Researcher: The site on this TIM44-like domain-containing protein from Enterococcus asini combines glutamine-rich helical surface, a few hydrophobic side chains and an exposed strand edge. How does a minibinder satisfy all of these at once?

The target: MSGSEQEKQALLQEVTQTFQRIQTAWDAGTLESATRCYTPRLYDEHRRVLADNREKGLHNHTQKVSLVRISNYRQLGTDSFSLTFGFSCLDYTEDQAGRIVAGDATRKQYFLQRWFFNYDAEKKLWQADFIQPVDLTN

The starting binder: SPEDEAEKLVPGDAVILFVAIVTIDGLQYLILIFRDEDGNIHVVIYLIIIDDDGDPVFYVDEEYVYN

Predicted starting complex, target first:
Amino acid sequence: MSGSEQEKQALLQEVTQTFQRIQTAWDAGTLESATRCYTPRLYDEHRRVLADNREKGLHNHTQKVSLVRISNYRQLGTDSFSLTFGFSCLDYTEDQAGRIVAGDATRKQYFLQRWFFNYDAEKKLWQADFIQPVDLTN
Amino acid sequence: SPEDEAEKLVPGDAVILFVAIVTIDGLQYLILIFRDEDGNIHVVIYLIIIDDDGDPVFYVDEEYVYN
Repeated sequence: MSGSEQEKQALLQEVTQTFQRIQTAWDAGTLESATRCYTPRLYDEHRRVLADNREKGLHNHTQKVSLVRISNYRQLGTDSFSLTFGFSCLDYTEDQAGRIVAGDATRKQYFLQRWFFNYDAEKKLWQADFIQPVDLTN
Repeated sequence: SPEDEAEKLVPGDAVILFVAIVTIDGLQYLILIFRDEDGNIHVVIYLIIIDDDGDPVFYVDEEYVYN
């Protein structure tokens, strides 16, 4: 048994939790419960997006998130890596009247996203730093 | 079941040829072989991660494609 496989499993467990916490916070429209899951840069970016949506009377939801697949792990530096999440969820946007103005609240869609992680040595955890959509090719 | 999980991991037109769960040094893996719609054979080894809800998440540990 190599220690690298056990370390790989532990890392994947951590990033799975981070992914799920961020999606839950996004759905709730308040990111404070997931602050530690973000680098300051990505946290500020997500707060700006939510603030813009709120100003327009819009709320985007990510509900019923099912993470299925992780692929394409790539070491980018000593304290950075990326990987791709494959997941399904209900993805839709409501206005203040509760009308669905984008997406679909009843049928799950499948997404691929490449997530970039940086290690925070003080908190001893990996934080999401950048998220990039990936085209579905299958 | 392993077959049910494998169906989530392949394109809808793929034919599953082999599925097995093996344990190596306390880690669980799913071995999946399938033929895609173009006739290519895929061999994929997934490391299985269990999330906080007890649901499996499949990490592509190794992947090979043969025509």

Modeller: It lays a sheet against the helix and pairs its fourth strand with the target's edge. Every structure and outcome here is computed, not measured.

Researcher: Tell me what swapping the binder's aspartate 25 to glutamate, tyrosine 29 to phenylalanine and phenylalanine 58 to leucine does to affinity.

Modeller: It lowers predicted affinity sharply, leaving no reliable pose. In the starting design, Asp25 hydrogen-bonds to the target's Met1 and Gln6, Tyr29 to its Glu5, and Phe58 pairs backbones with its Val68 and Ile70. Losing the tyrosine hydroxyl may contribute.

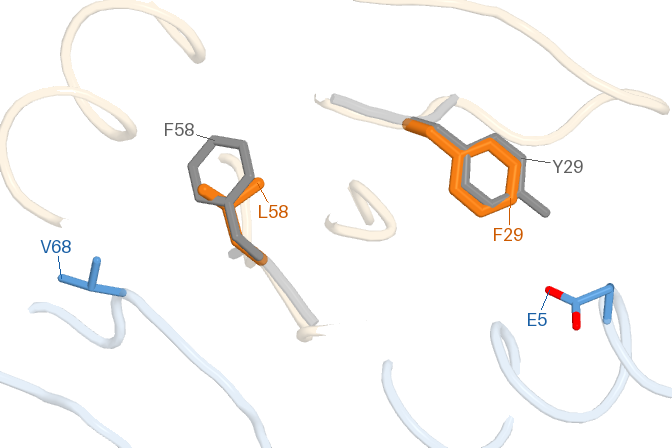
Binder Leu58 and Phe29, overlaid on the earlier pose near target Glu5 and Val68, with old side chains gray, new ones orange and target residues blue. Only one of the repeated predictions is pictured each time, with dashes for its possible hydrogen bonds; the discussion ignores those that don't recur across predictions.

Researcher: Does changing aspartate 51 to serine, proline 56 to tyrosine and tyrosine 59 to methionine reduce affinity?

Modeller: Yes, predicted affinity falls steeply. Ser51 loses the hydrogen bond to target Gln20, and Tyr56 only grazes the target's strand. Tyr59 rests against the target's Lys8, Leu12, Ile70 and Tyr73, whereas methionine keeps only Leu12 and Ile70, perhaps lacking the ring's breadth.

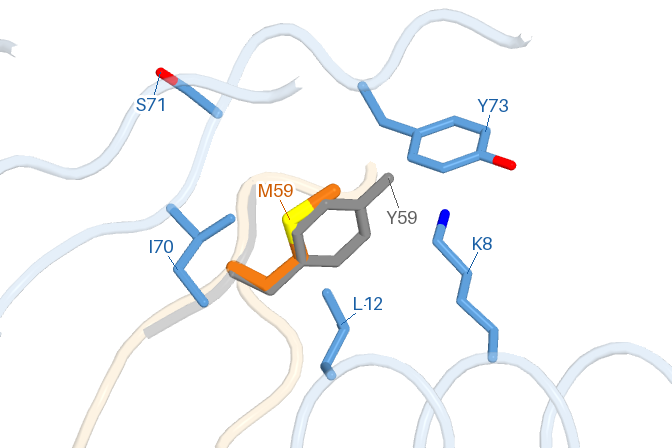
Tyrosine 59 to methionine, beside target Lys8, Leu12, Ile70 and Tyr73.

Researcher: Which way would proline 11 to valine, aspartate 52 to glutamate and valine 60 to isoleucine move binding?

Modeller: Downward, in the prediction, and the binder docks differently. Position 11 loses a marginal contact, and Glu52 loses the bond to target Gln17. Val60 packs against the target's Arg69 and Ser71 and pairs with its Ile70; Ile60 merely brushes its Ser66.

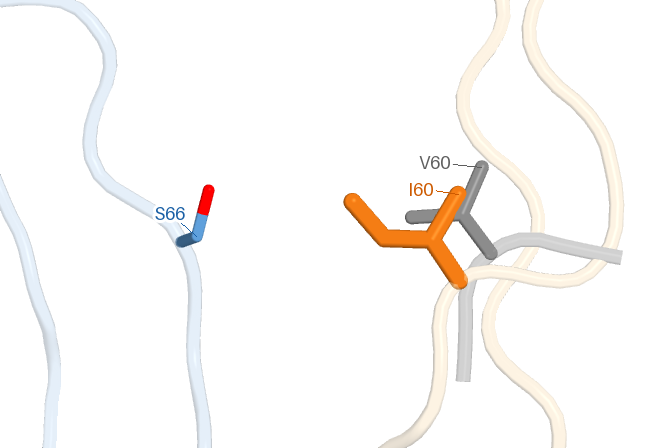
Valine 60 to isoleucine near target Ser66, with the old binder overlaid on the new pose.

Researcher: Give a verdict on tyrosine 29 to aspartate, aspartate 52 to leucine and phenylalanine 58 to glutamate.

Modeller: Much looser, as modelled, with no dependable pose. Asp29 would put a negative charge where tyrosine bonds to target Glu5, Leu52 cannot make the side-chain bond to target Gln17, and Glu58 adds charge to the pairing strand. Their effects cannot be separated.

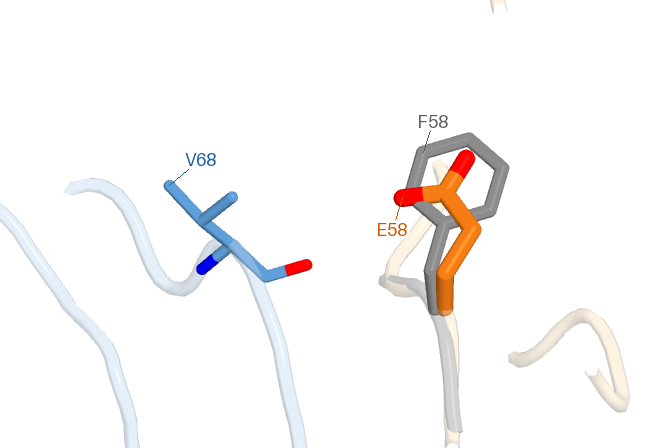
Phenylalanine 58 to glutamate, near target Val68.

Researcher: What does tyrosine 59 to phenylalanine do by itself?

Modeller: It leaves predicted affinity about unchanged. The ring still meets the target's Lys8, Leu12, Ile70 and Tyr73, so the hydroxyl appears dispensable. The starting sequence remains the working design.

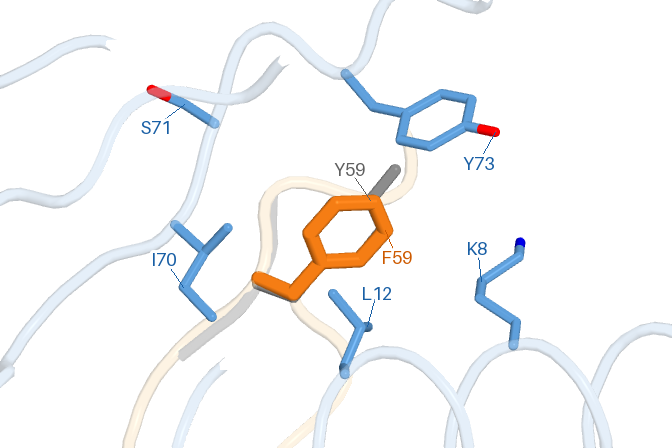
Tyrosine 59 to phenylalanine, among target Lys8, Leu12, Ile70 and Tyr73.

Researcher: Does the trial of leucine 27 to glutamate, isoleucine 49 to methionine and aspartate 52 to glutamate reduce affinity?

Modeller: Yes, predicted affinity drops heavily, and no pose is convincing. Leu27 covers the target's Glu5, Gln6 and Gln9, and Ile49 its Gln9, Leu12 and Gln13. Glu27 might repel that Glu5, while flexible methionine may pack less firmly.

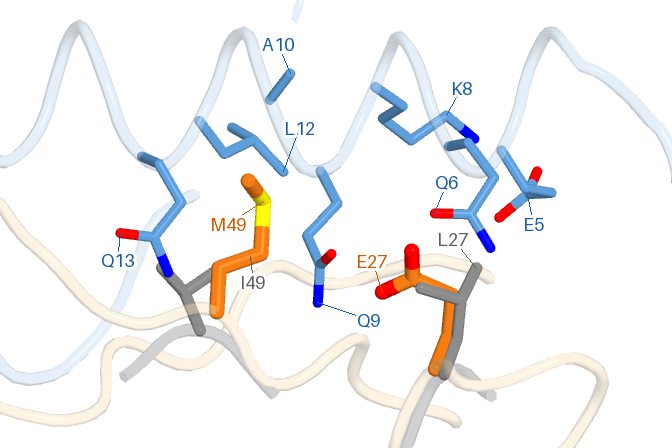
Binder Glu27 and Met49, overlaid on the earlier pose near target Glu5, Gln9, Leu12 and Gln13.

Researcher: In what direction would isoleucine 50 to lysine move binding?

Modeller: Upward, by prediction, and this becomes the working design. The contacts don't explain it: Ile50 makes a backbone hydrogen bond to target Gln13, which Lys50 only skims here.

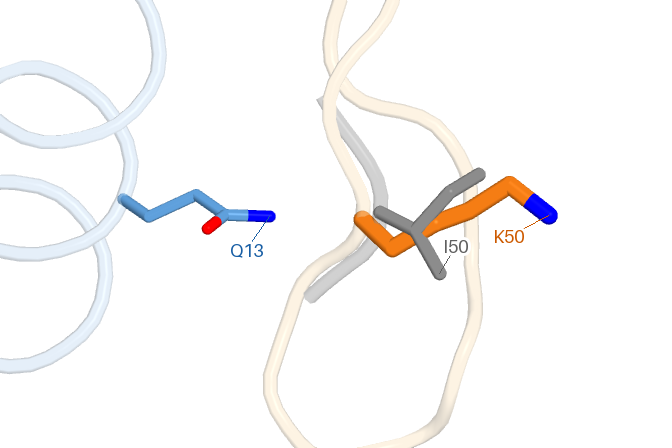
Isoleucine 50 to lysine, beside target Gln13.

Researcher: Tighter, looser or the same with leucine 9 to isoleucine, leucine 47 to tyrosine, proline 56 to leucine and tyrosine 59 to tryptophan?

Modeller: Far looser, computationally, without a trustworthy pose. Binder Leu9 leans on target Arg69, and Pro56 grazes target Leu67. Leu47 and Tyr59 both pack against target Lys8, so enlarging both may crowd the interface.

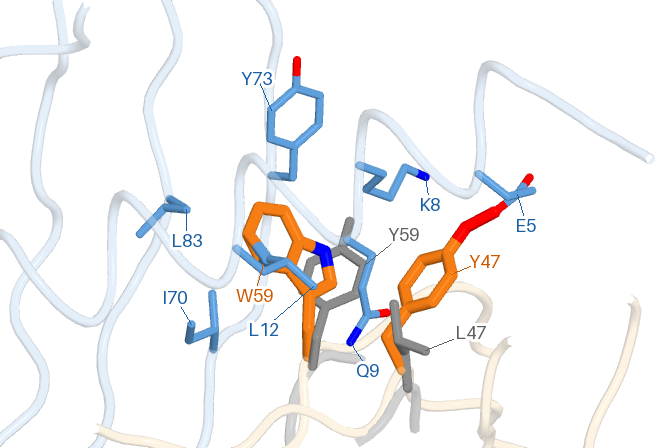
Tyrosine 59 to tryptophan and leucine 47 to tyrosine, near target Lys8, Gln9, Leu12 and Ile70.

Researcher: Tell me the effect of leucine 27 to histidine, tyrosine 46 to aspartate, leucine 47 to tryptophan and aspartate 52 to tyrosine.

Modeller: They greatly lower predicted affinity, and the pose becomes uncertain. Both leucines lie against target Gln9, where rings may fit poorly. The swaps also alter Tyr46's faint contact with target Arg69 and remove the carboxylate bonding to target Gln17.

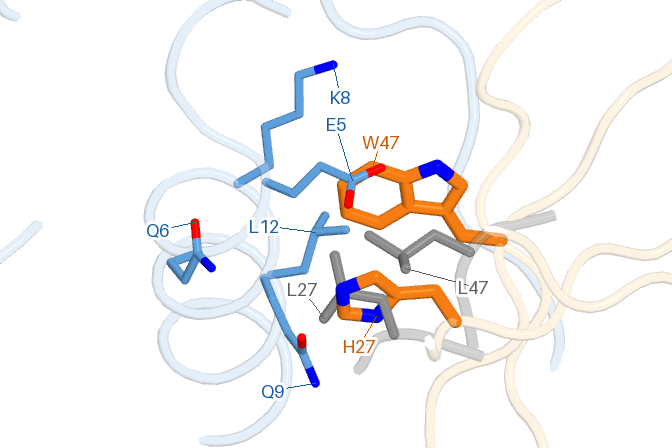
Leucine 47 to tryptophan and leucine 27 to histidine, near target Glu5, Lys8 and Gln9.

Researcher: Do aspartate 51 to tyrosine, valine 57 to arginine and tyrosine 59 to threonine reduce affinity?

Modeller: Yes, severely, in the prediction; no pose is credible. Asp51 bonds to target Gln20, and Val57 nestles against the target's Leu67 and Ile70. Arginine would bring charge to that greasy patch, while threonine probably underfills the ring's space.

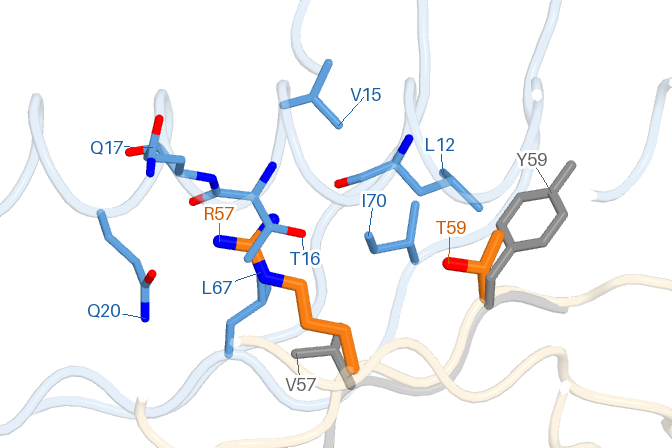
Binder Thr59 and Arg57, overlaid on the earlier pose near target Leu12, Leu67 and Ile70.

Researcher: Where does binding go with glutamate 7 to lysine, aspartate 25 to asparagine, aspartate 52 to leucine and tyrosine 59 to phenylalanine?

Modeller: Upward, as computed, giving a new working design. Leu52 trades the bond to target Gln17 for packing along the target's Gln17, Gln20 and Arg21, plus a backbone bond to Gln20. Even polar side chains have carbon stems to pack against, which may explain the gain, though this swap isn't isolated. Phe59 adds target Met1, Asn25 only brushes target Gln6, and position 7 stays out of contact.

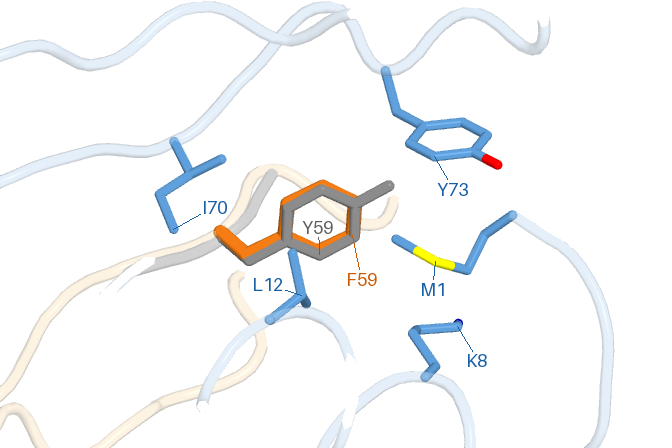
Tyrosine 59 to phenylalanine, among target Met1, Lys8, Leu12, Ile70 and Tyr73.

Researcher: Your verdict on aspartate 55 to asparagine?

Modeller: About the same predicted binding, so it isn't kept. Neither side chain steadily touches the target. Binder Leu9 loses target Arg69 and Phe59 loses target Met1, at no evident cost.

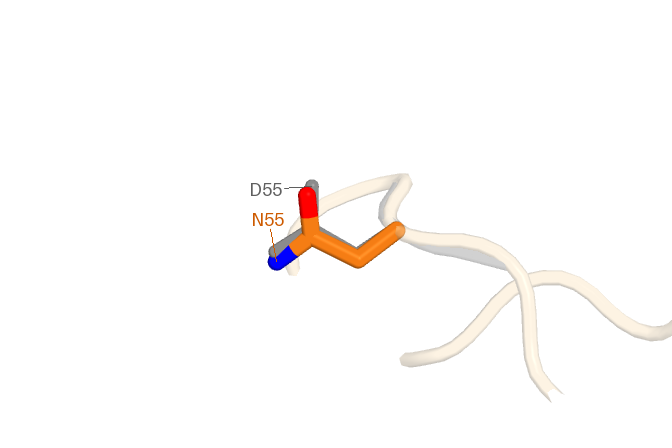
Aspartate 55 to asparagine, with no target residue close enough to draw.

Researcher: What do leucine 9 to aspartate, leucine 27 to isoleucine, aspartate 51 to glutamate and phenylalanine 59 to methionine do?

Modeller: They lower predicted affinity drastically, with no settled pose. Some look conservative, but together they disturb the leucines against target Arg69 and Gln9, the bond to target Gln20 and the ring over target Leu12.

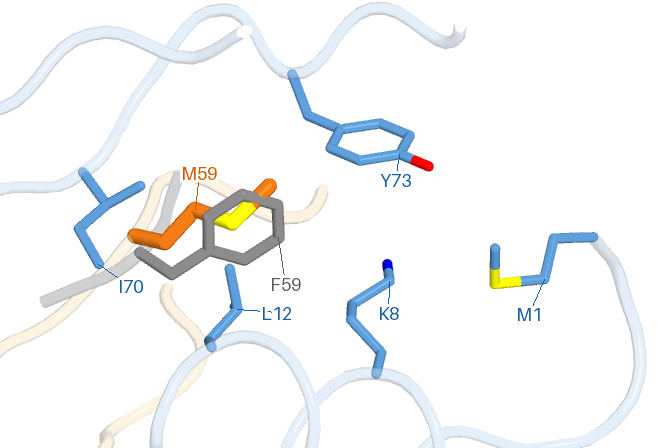
Phenylalanine 59 to methionine, near target Lys8, Leu12, Ile70 and Tyr73.

Researcher: Does reverting lysine 50 to isoleucine, leucine 52 to aspartate and phenylalanine 59 to tyrosine reduce affinity?

Modeller: Yes, predicted affinity decreases. Ile50 lacks the backbone bond that Lys50 now makes to target Gln13, and Asp52 retreats to target Gln17 alone. Tyr59 keeps the ring's contacts, so positions 50 and 52 are the likelier causes.

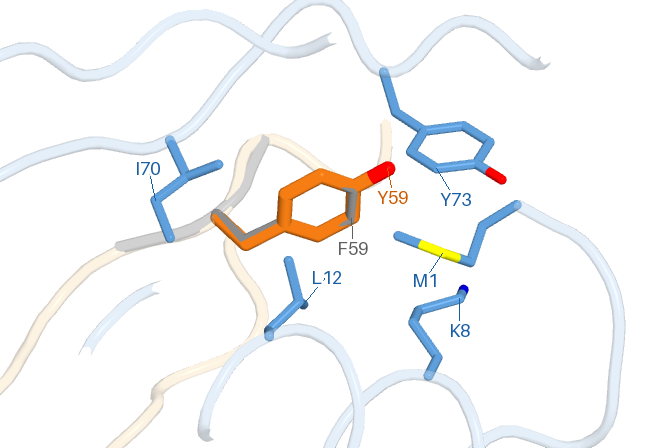
Phenylalanine 59 to tyrosine, among target Met1, Lys8, Leu12, Ile70 and Tyr73.

Researcher: Which direction for leucine 52 to glutamate, aspartate 53 to asparagine, aspartate 55 to asparagine and aspartate 61 to serine?

Modeller: Downward, the prediction says. Glu52 gains a salt bridge to target Arg21 but loses target Gln20, and Ser61 forfeits the salt bridge to target Lys8. Neither asparagine holds a contact. The new ion pair apparently cannot offset the losses.

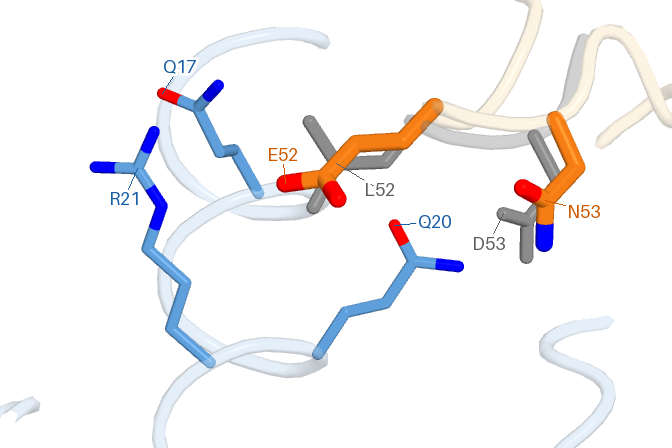
Leucine 52 to glutamate and aspartate 53 to asparagine, near target Gln17, Gln20 and Arg21.

Researcher: Give a verdict on the binder's glutamate 5 to aspartate, threonine 23 to glutamate and aspartate 55 to asparagine.

Modeller: Tighter, as predicted, and this becomes the working design. None of these positions steadily contacts the target, before or after. Leu27 regains target Gln6 and Phe59 loses target Met1, which doesn't clearly explain the gain.

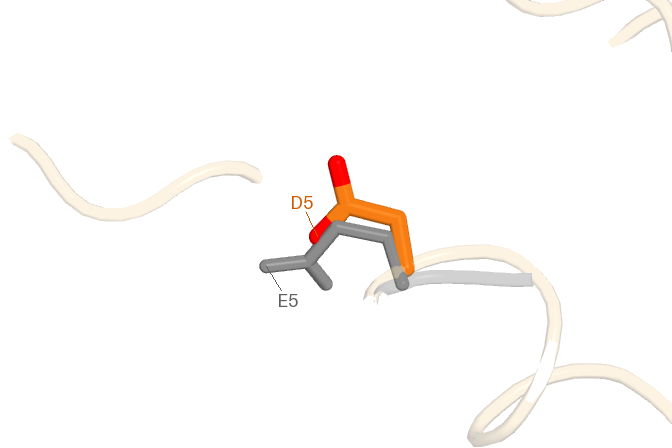
Binder glutamate 5 to aspartate, with no target residue close enough to draw.

Researcher: Tell me what the binder's lysine 8 to arginine, tyrosine 29 to phenylalanine, tyrosine 46 to phenylalanine and phenylalanine 58 to leucine do.

Modeller: They lower predicted affinity markedly. Leu58 preserves the backbone pairing, but Phe29 cannot hydrogen-bond to target Glu5, and Arg8 and Phe46 lose light contacts with the target's strand. The missing Tyr29 hydroxyl is a plausible cause, though never tested alone.

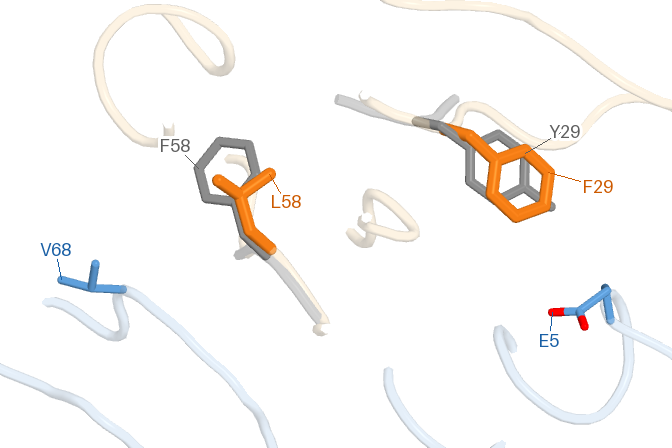
Phenylalanine 58 to leucine and tyrosine 29 to phenylalanine, near target Glu5 and Val68.

Researcher: Which design is best overall?

Modeller: The one carrying Asp5, Lys7, Glu23, Asn25, Lys50, Leu52, Asn55 and Phe59. Its modelled interface is confident, and its predicted binding is far better than the start's.

Its sequence: SPEDDAKKLVPGDAVILFVAIVEINGLQYLILIFRDEDGNIHVVIYLIIKDLDGNPVFFVDEEYVYN

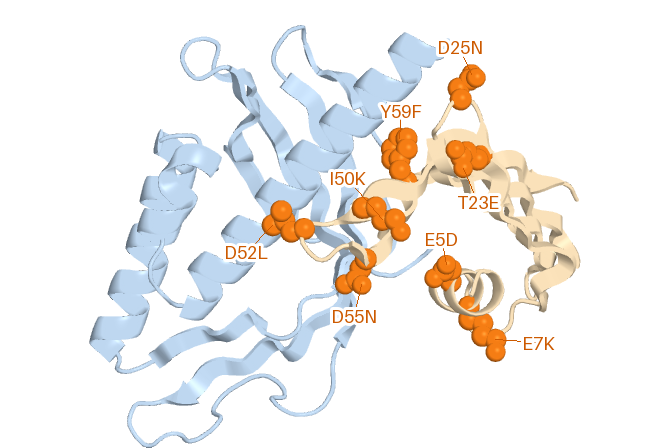
The final complex, with the target pale blue, the binder pale orange and side chains that differ from the start as orange spheres.

Researcher: So what does this target want?

Modeller: The predictions favor a binder strand pairing through Phe58 and Val60 with the target's Val68 and Ile70, alongside a small hydrophobic Val57 and phenylalanine or tyrosine at 59. Along the target's helix they favor aliphatic binder residues at 27, 47, 49 and 52, with lysine over isoleucine at 50. Binder Tyr29, Asp51 and Asp61 supply polar partners for the target's Glu5, Gln20 and Lys8.

They disfavor designs with larger rings at 47 or 59, no ring at 59, charge at 27 or 57, or those polar partners removed. Most of these warnings come from combined swaps, so each individual preference remains an inference.